Side-chain swaps in a nanobody against eIF1

The target was eukaryotic translation initiation factor eIF1 from Neoptera.

Target sequence: MSIQNLNTFDPFADAIKGSDDDVQDGLVHIRIQQRNGRKTLTTVQGLSSEYDLKKIVRACKKEFACNGTVIEHPEYGEVLQLQGDQRENICQWLTKSGLAKPDQLKVHGF

Starting nanobody, numbered sequentially rather than by an antibody scheme: QVQLQESGGGLVQPGGSLRLSCAASGFSISTNNMSWVRQAPGEGREWVSSIIAVIDQAYYADSVKGRFTIARDNVKNTLYLLMDSLKSDDTAVYYCARSDYERGRSYSSWGQGTQVTVSS

The predicted pose of the binder on its target:
Amino acid sequence: MSIQNLNTFDPFADAIKGSDDDVQDGLVHIRIQQRNGRKTLTTVQGLSSEYDLKKIVRACKKEFACNGTVIEHPEYGEVLQLQGDQRENICQWLTKSGLAKPDQLKVHGF
Amino acid sequence: QVQLQESGGGLVQPGGSLRLSCAASGFSISTNNMSWVRQAPGEGREWVSSIIAVIDQAYYADSVKGRFTIARDNVKNTLYLLMDSLKSDDTAVYYCARSDYERGRSYSSWGQGTQVTVSS
């Protein structure tokens, strides 16, 4: 938290309780899959299950001008899949949108 | 300069309703994540509700689900908390905050708070 808003209210003076206190910050894994002679796909795994991933993919498709969908992975559960190499786009967008902290993002294949 | 100003608190009987308002200036609520956080007397602060701007998705603490609704008026740049079926446990000072991350404790701006008192 930035310290610049320490007027008469200090978020560090009291613990904030609720669903935010109960959430474990896991890593959000961003990977590409490039198949021989096939288009590159970007996958995003580990976003909180409380987020509506269909709304997220819809926003990403509009922002990145790409195709995308939510897939069910046997090991990882619901995973966001985007057409093309969207690693930089999705990292910037997730951070700017508040859906993930910068230190939660692990980008594979850079 | 970023400012948040809550209003609409007051005294209400159990089962009653209130609408809290949070007027924002210095930034647009349409592109920023917003939260309500409350603090009961002698207790720590408790997250109540958030809205994620980019997907227009609302979240609620379990203690308020089904009774409270977070809403925005982007023309007035004002955040609302519509509170129904109020209980004595809802008595608290309610704060409006701009959130950097819905899942973290990262709040970049806070209002002064508005008192809600639910008395039997």

All structures and binding effects described here were model predictions, and experiments might show something different.

Applied to the starting template, valine 54 to isoleucine with arginine 103 to glycine strongly disfavored predicted binding. The binder's Val54, in CDR2, had rested against target Trp93 and Ser97, while Arg103, in CDR3, had formed a salt bridge with target Glu50. The variant could not be placed reliably on the target, so the effects of extra bulk and lost charge could not be separated. Both swaps were dropped.

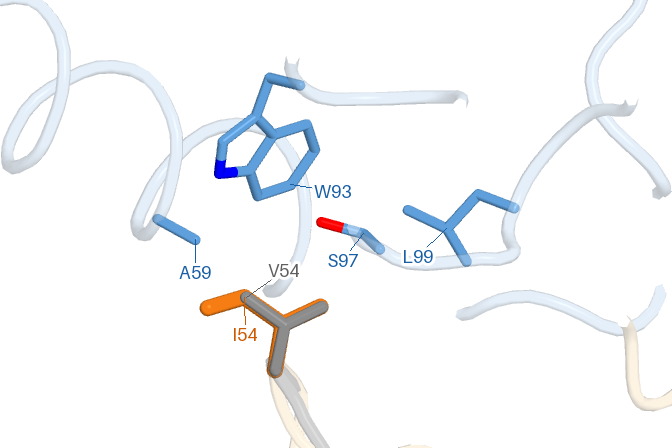
Valine 54 to isoleucine near target Trp93 and Ser97, with the old side chain gray, the new one orange and target residues blue. Dashes in these pictures mark polar contacts in a single prediction; the text counts only contacts that most of the models share.

With arginine 105 to asparagine and serine 109 to histidine, computed binding held steady. Neither original CDR3 residue had made lasting contact, and afterward Asn105 only grazed target Asp14 while His109 stayed free. The pose shifted, bringing binder Asn33 against target Phe12 and binder Trp47 against target Thr8 and Phe9, without evident benefit. The template was unchanged.

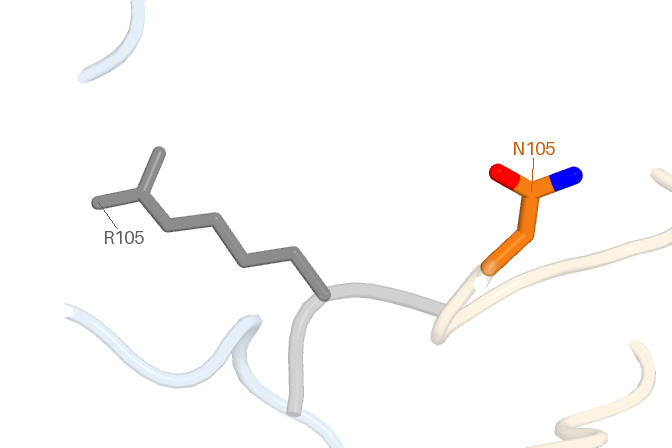
Arginine 105 to asparagine, with the old binder overlaid on the new pose and no target residue near enough to draw.

The next variant carried asparagine 33 to glutamine, and predicted binding was greatly diminished. In CDR1, Asn33 had hydrogen-bonded to the backbone of target Ser97. Glutamine offers the same amide one methylene farther out, which may have spoiled that geometry, although no dependable pose emerged to show it. Asn33 stayed.

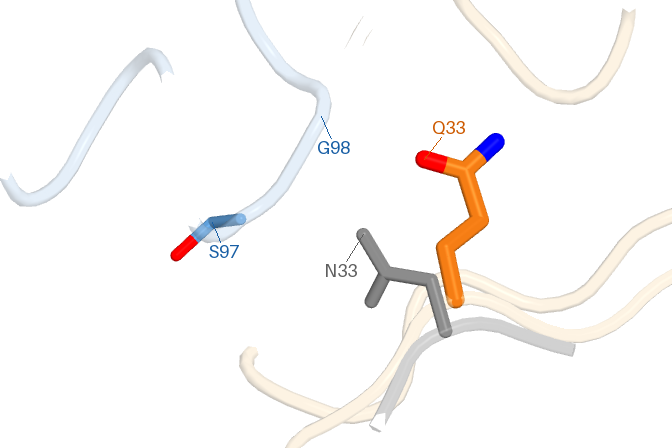
Asparagine 33 to glutamine beside target Ser97 and Gly98.

Glutamate 102 to arginine made modelled binding much stronger. This CDR3 glutamate had sat close to target Glu50, placing two negative charges together. In a shifted pose, the arginine formed salt bridges with target Asp20, Asp25 and Glu50, lay against Tyr51, and hydrogen-bonded through its backbone to Asp20 and Gly98. New contacts elsewhere included binder Val37 against target Ile16. The swap apparently turned repulsion into attraction within an acidic patch, and this variant became the template.

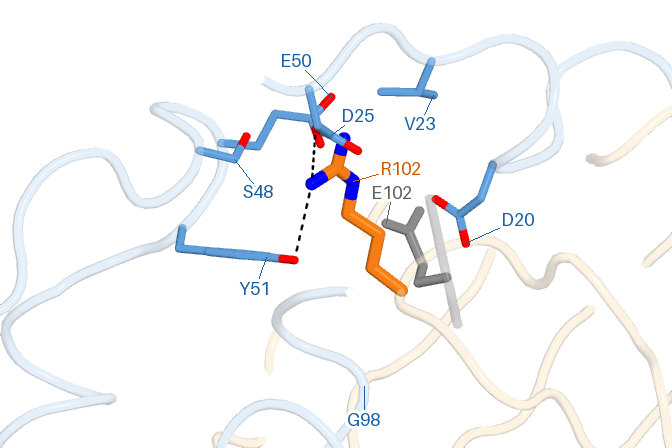
Glutamate 102 to arginine among target Asp20, Asp25, Glu50 and Tyr51.

The binder bearing tyrosine 59 to leucine and aspartate 100 to lysine was predicted to outperform the template. Leu59, in CDR2, kept the tyrosine's packing against target Glu50 and Tyr51. In CDR3, Asp100 had only brushed target Gly98, whereas Lys100 hydrogen-bonded to the backbone of Thr95 and Lys96, near the end of a target helix. Lysine can donate hydrogen bonds to carbonyl oxygens and aspartate cannot, a plausible source of the gain, though neither swap was isolated. The pose moved and shed some packing elsewhere. Both swaps were carried forward.

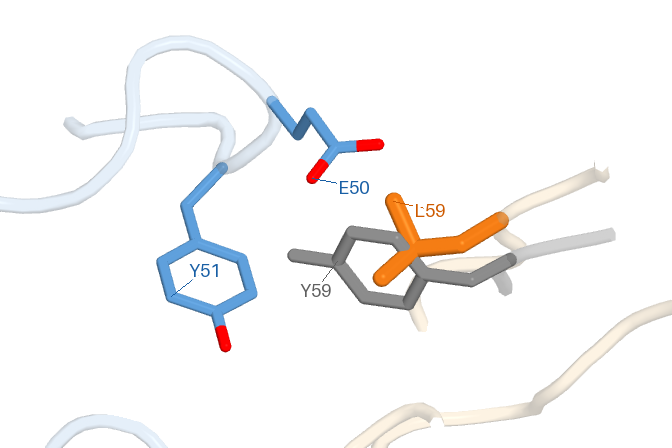
Tyrosine 59 to leucine beside target Glu50 and Tyr51.

Applied to this template, tyrosine 101 to leucine with arginine 102 to glycine was about neutral for predicted binding. Leu101 lay against target Gly98 and Lys101, as the tyrosine had. In a shifted pose, Gly102 gave up the salt bridges to target Asp25 and Glu50 and the contact with Tyr51, making only a main-chain hydrogen bond to Gly98. This suggested that the earlier gain at position 102 owed much to simply removing glutamate. Neither swap was kept.

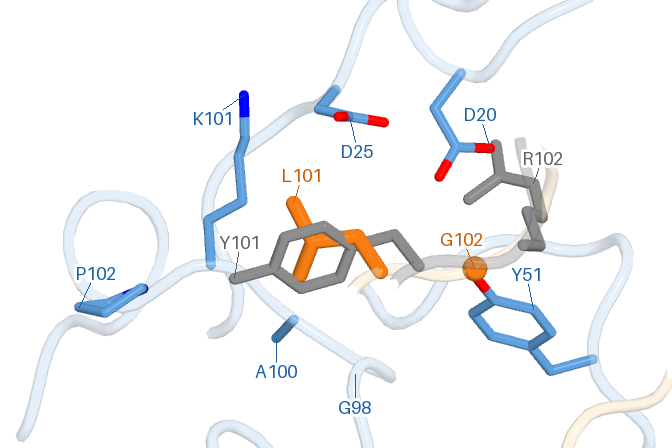
Tyrosine 101 to leucine and arginine 102 to glycine near target Asp25, Tyr51, Gly98 and Lys101.

With isoleucine 55 to leucine, computed binding stayed level with the template. Ile55, in CDR2, had leaned on Lys55 and Ile56 in a target helix, and leucine reached target Tyr51 and Leu99 as well. Either aliphatic isomer seemed adequate for this largely nonpolar surface, and isoleucine was retained.

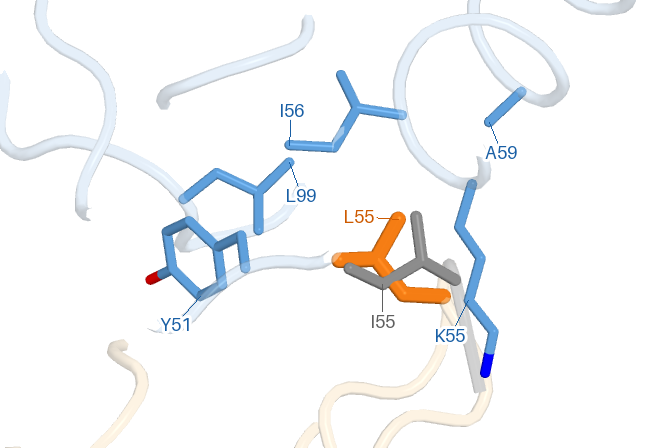
Isoleucine 55 to leucine among target Tyr51, Lys55, Ile56 and Leu99.

Serine 106 to leucine was examined next, and predicted binding was essentially unaffected. The CDR3 serine had no regular partner, and leucine merely skimmed target Asp10, a poor match for a hydrocarbon. Binder Trp47 and Ile52 regained packing against target Gly18 and Leu99, respectively, to no clear advantage. The swap was set aside.

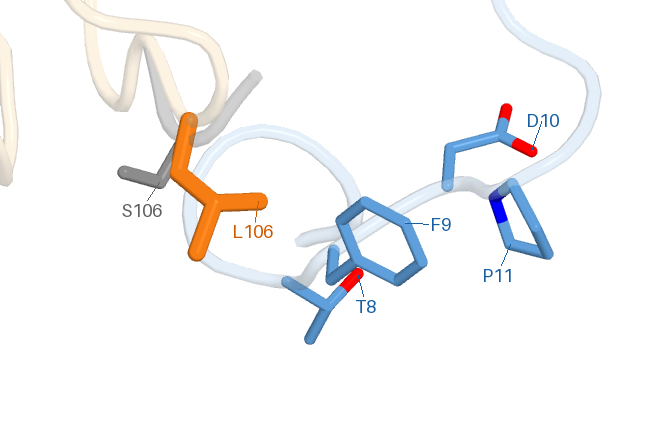
Serine 106 to leucine near target Thr8, Phe9, Asp10 and Pro11.

Isoleucine 55 to aspartate together with glutamine 57 to serine made modelled binding far weaker. Binder Ile55 had covered target Lys55 and Ile56, while Gln57 had hydrogen-bonded to the backbone of target Glu50 and Asp52 and rested against Tyr51 and Asp52. No trustworthy pose was found. A carboxylate on a nonpolar surface, a serine too short to reach the backbone, or both could have been responsible. The template stood.

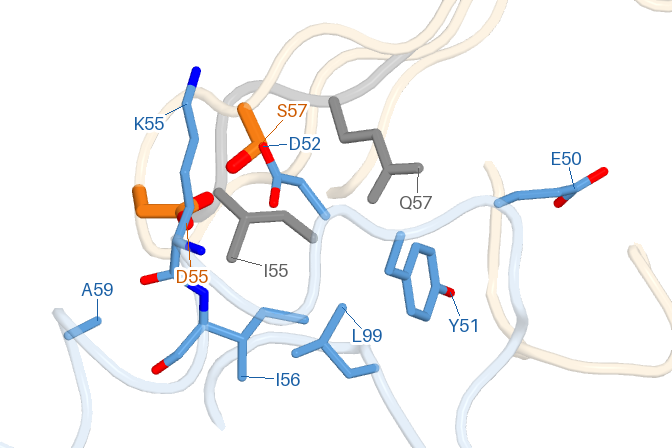
Isoleucine 55 to aspartate and glutamine 57 to serine near target Glu50, Asp52, Lys55 and Ile56.

The binder bearing valine 54 to leucine performed like the template in the predictions. Leucine preserved the contacts with target Trp93 and Ser97 and added Lys96, and in the shifted pose binder Ile55 reached target Trp93 and Leu99. Position 54 thus accepted a larger side chain, which made size alone an unlikely explanation for the first variant. Valine remained.

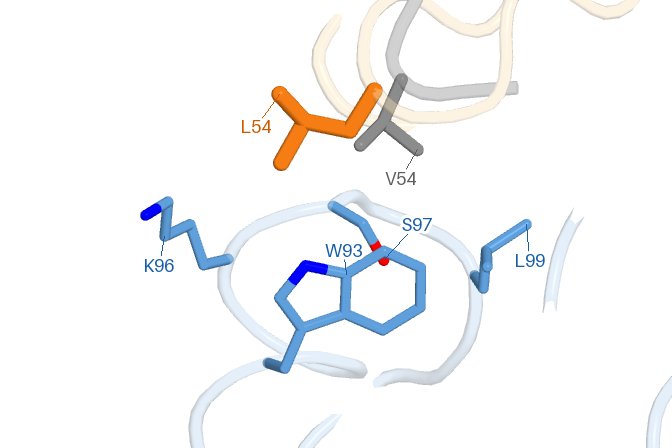
Valine 54 to leucine beside target Trp93, Lys96, Ser97 and Leu99.

Introduced into the template, valine 54 to threonine with arginine 105 to isoleucine was computed to be roughly binding-neutral. Threonine, shaped like valine but bearing a hydroxyl, lost the contact with target Trp93 and gained a hydrogen bond to Ser97, perhaps an even trade. Binder Ile55 meanwhile picked up target Trp93. Position 105 had no persistent contact before or after, and neither swap was adopted.

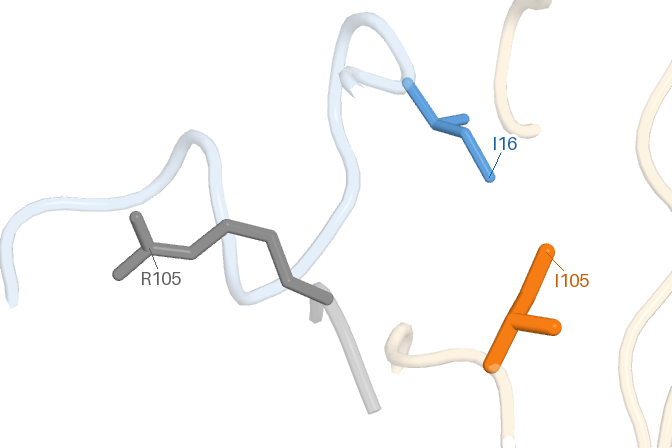
Arginine 105 to isoleucine near target Ile16, with the old binder overlaid on the new pose.

With arginine 102 to proline and arginine 103 to tyrosine, predicted binding held steady. Between them, the arginines had formed salt bridges with target Asp25 and Glu50 and touched Val23 and Tyr51. After a shift in pose, Pro102 sat against target Tyr51 and Tyr103 against Glu50. Neutral packing apparently could stand in for the ion pairs, but the template kept both arginines.

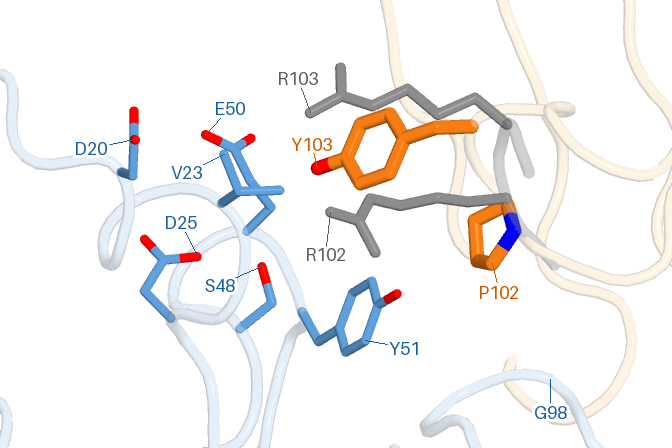
Arginine 102 to proline and arginine 103 to tyrosine near target Val23, Asp25, Glu50 and Tyr51.

Isoleucine 55 to tyrosine combined with tyrosine 101 to glutamine made expected binding much weaker. Tyr55 kept the contacts with target Lys55 and Ile56 and added Trp93 and Leu99, and the pose changed. Gln101 only brushed target Asp20, Gly98 and Lys101, whereas the tyrosine had packed against the last two. Since leucine had served at 101, lost nonpolar packing was one plausible cause, and crowding by the ring at 55 was another. The variant was discarded.

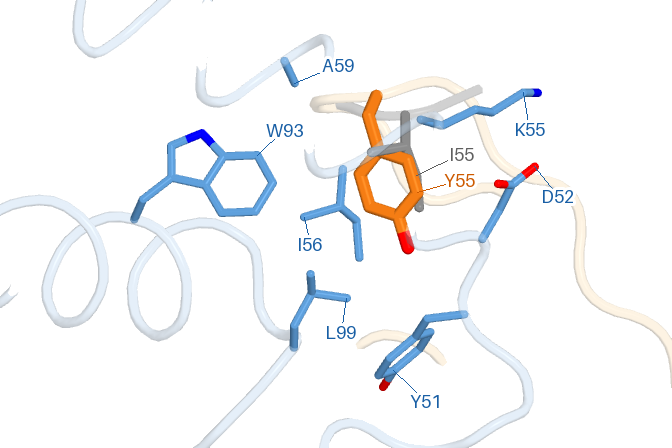
Isoleucine 55 to tyrosine among target Lys55, Ile56, Trp93 and Leu99.

The binder bearing leucine 59 to tyrosine and arginine 105 to glycine outperformed the template in predicted binding. The restored Tyr59 still lay against target Glu50 and Tyr51 and added a hydrogen bond to the Glu50 backbone, which a leucine side chain cannot make. Where Arg105 had been unengaged, the Gly105 backbone hydrogen-bonded to target Ser19, possibly helped by glycine's flexibility. The pose shifted, with binder Trp47 settling on target Gly18 and Ser19, and binder Lys100 on target Gly98. Neither swap could be credited alone, and both entered the template.

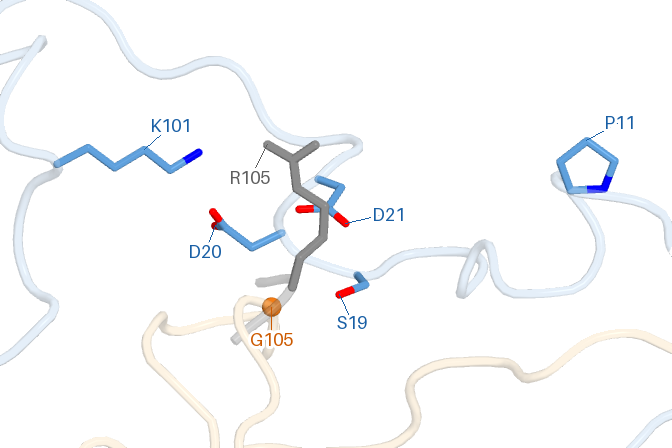
Arginine 105 to glycine near target Ser19, Asp20 and Asp21.

Applied to that template, glycine 105 to aspartate strongly disfavored modelled binding. The hydrogen bond to target Ser19 vanished and aspartate found no stable partner. The packing just gained by binder Trp47 and Lys100 also disappeared, although binder Arg45 now met target Phe12. Arginine, asparagine and isoleucine had seemed interchangeable here, so beyond the loss of glycine, repulsion from the acidic stretch around target Asp20 may have contributed. Gly105 was retained.

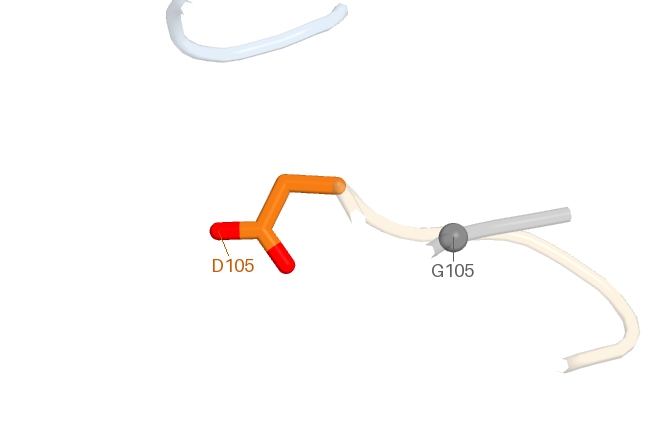
Glycine 105 to aspartate, with the old binder overlaid on the new pose and no target residue near enough to draw.

Lysine 100 to leucine was examined with arginine 102 to phenylalanine, and predicted binding was sharply diminished. Leu100 still touched target Gly98 but lost the hydrogen bonds to Thr95 and Lys96. Phe102 lay against target Asp20, Glu50 and Tyr51 and bonded to Asp20 through its backbone, but forfeited the salt bridges and the hydrogen bonds to Ser48 and Tyr51. Binder Tyr59 also lost its hydrogen bond. Because glycine and proline had been tolerated at 102, the missing lysine or a bulky ring among acids seemed likelier causes than the missing salt bridges alone. Both swaps were rejected.

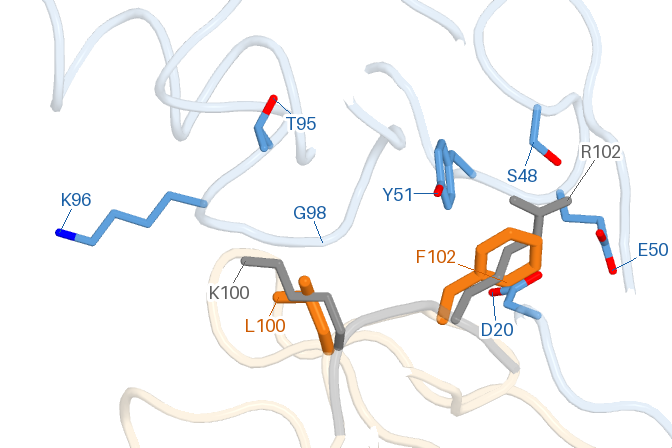
Lysine 100 to leucine and arginine 102 to phenylalanine near target Asp20, Glu50, Tyr51, Thr95 and Lys96.

The best design overall carried aspartate 100 to lysine, glutamate 102 to arginine and arginine 105 to glycine, all in CDR3, with position 59 back at tyrosine. It was predicted to bind far better than the starting nanobody, and its interface was modelled with confidence.

Final sequence: QVQLQESGGGLVQPGGSLRLSCAASGFSISTNNMSWVRQAPGEGREWVSSIIAVIDQAYYADSVKGRFTIARDNVKNTLYLLMDSLKSDDTAVYYCARSKYRRGGSYSSWGQGTQVTVSS

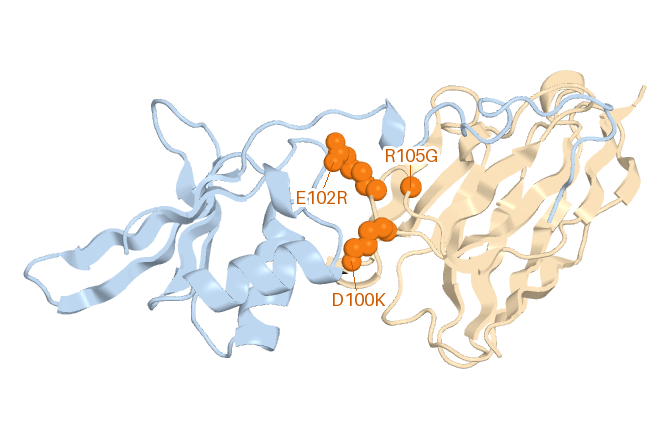
The whole final complex, with the target pale blue, the binder pale orange and side chains that differ from the start as orange spheres.

The predictions favored, above all, a CDR3 without acidic side chains at 100, 102 and 105. Arginines at 102 and 103 complemented the patch formed by target Asp20, Asp25 and Glu50, though some neutral replacements did about as well. Lysine at 100 supplied a donor for the target backbone at Thr95 and Lys96, and glycine at 105 lay close to target Ser19, although each arrived with a second swap. Position 101 appeared to need a packing side chain, such as tyrosine or leucine, over target Gly98 and Lys101.

Outside CDR3, the favored binder hydrogen-bonded to the target backbone through Asn33, Gln57 and Tyr59, and met the target helices with modest side chains: valine, leucine or threonine at 54, and isoleucine or leucine at 55. Framework residues Val37, Arg45, Glu46, Trp47 and Trp110 held the target loop around Ile16 and Lys17, but were never varied. The predictions argued directly against glutamine at 33, glutamate at 102 and aspartate at 105. With blame unresolved within each pair, they also disfavored Ile54 with Gly103, Asp55 with Ser57, Tyr55 with Gln101, and Leu100 with Phe102.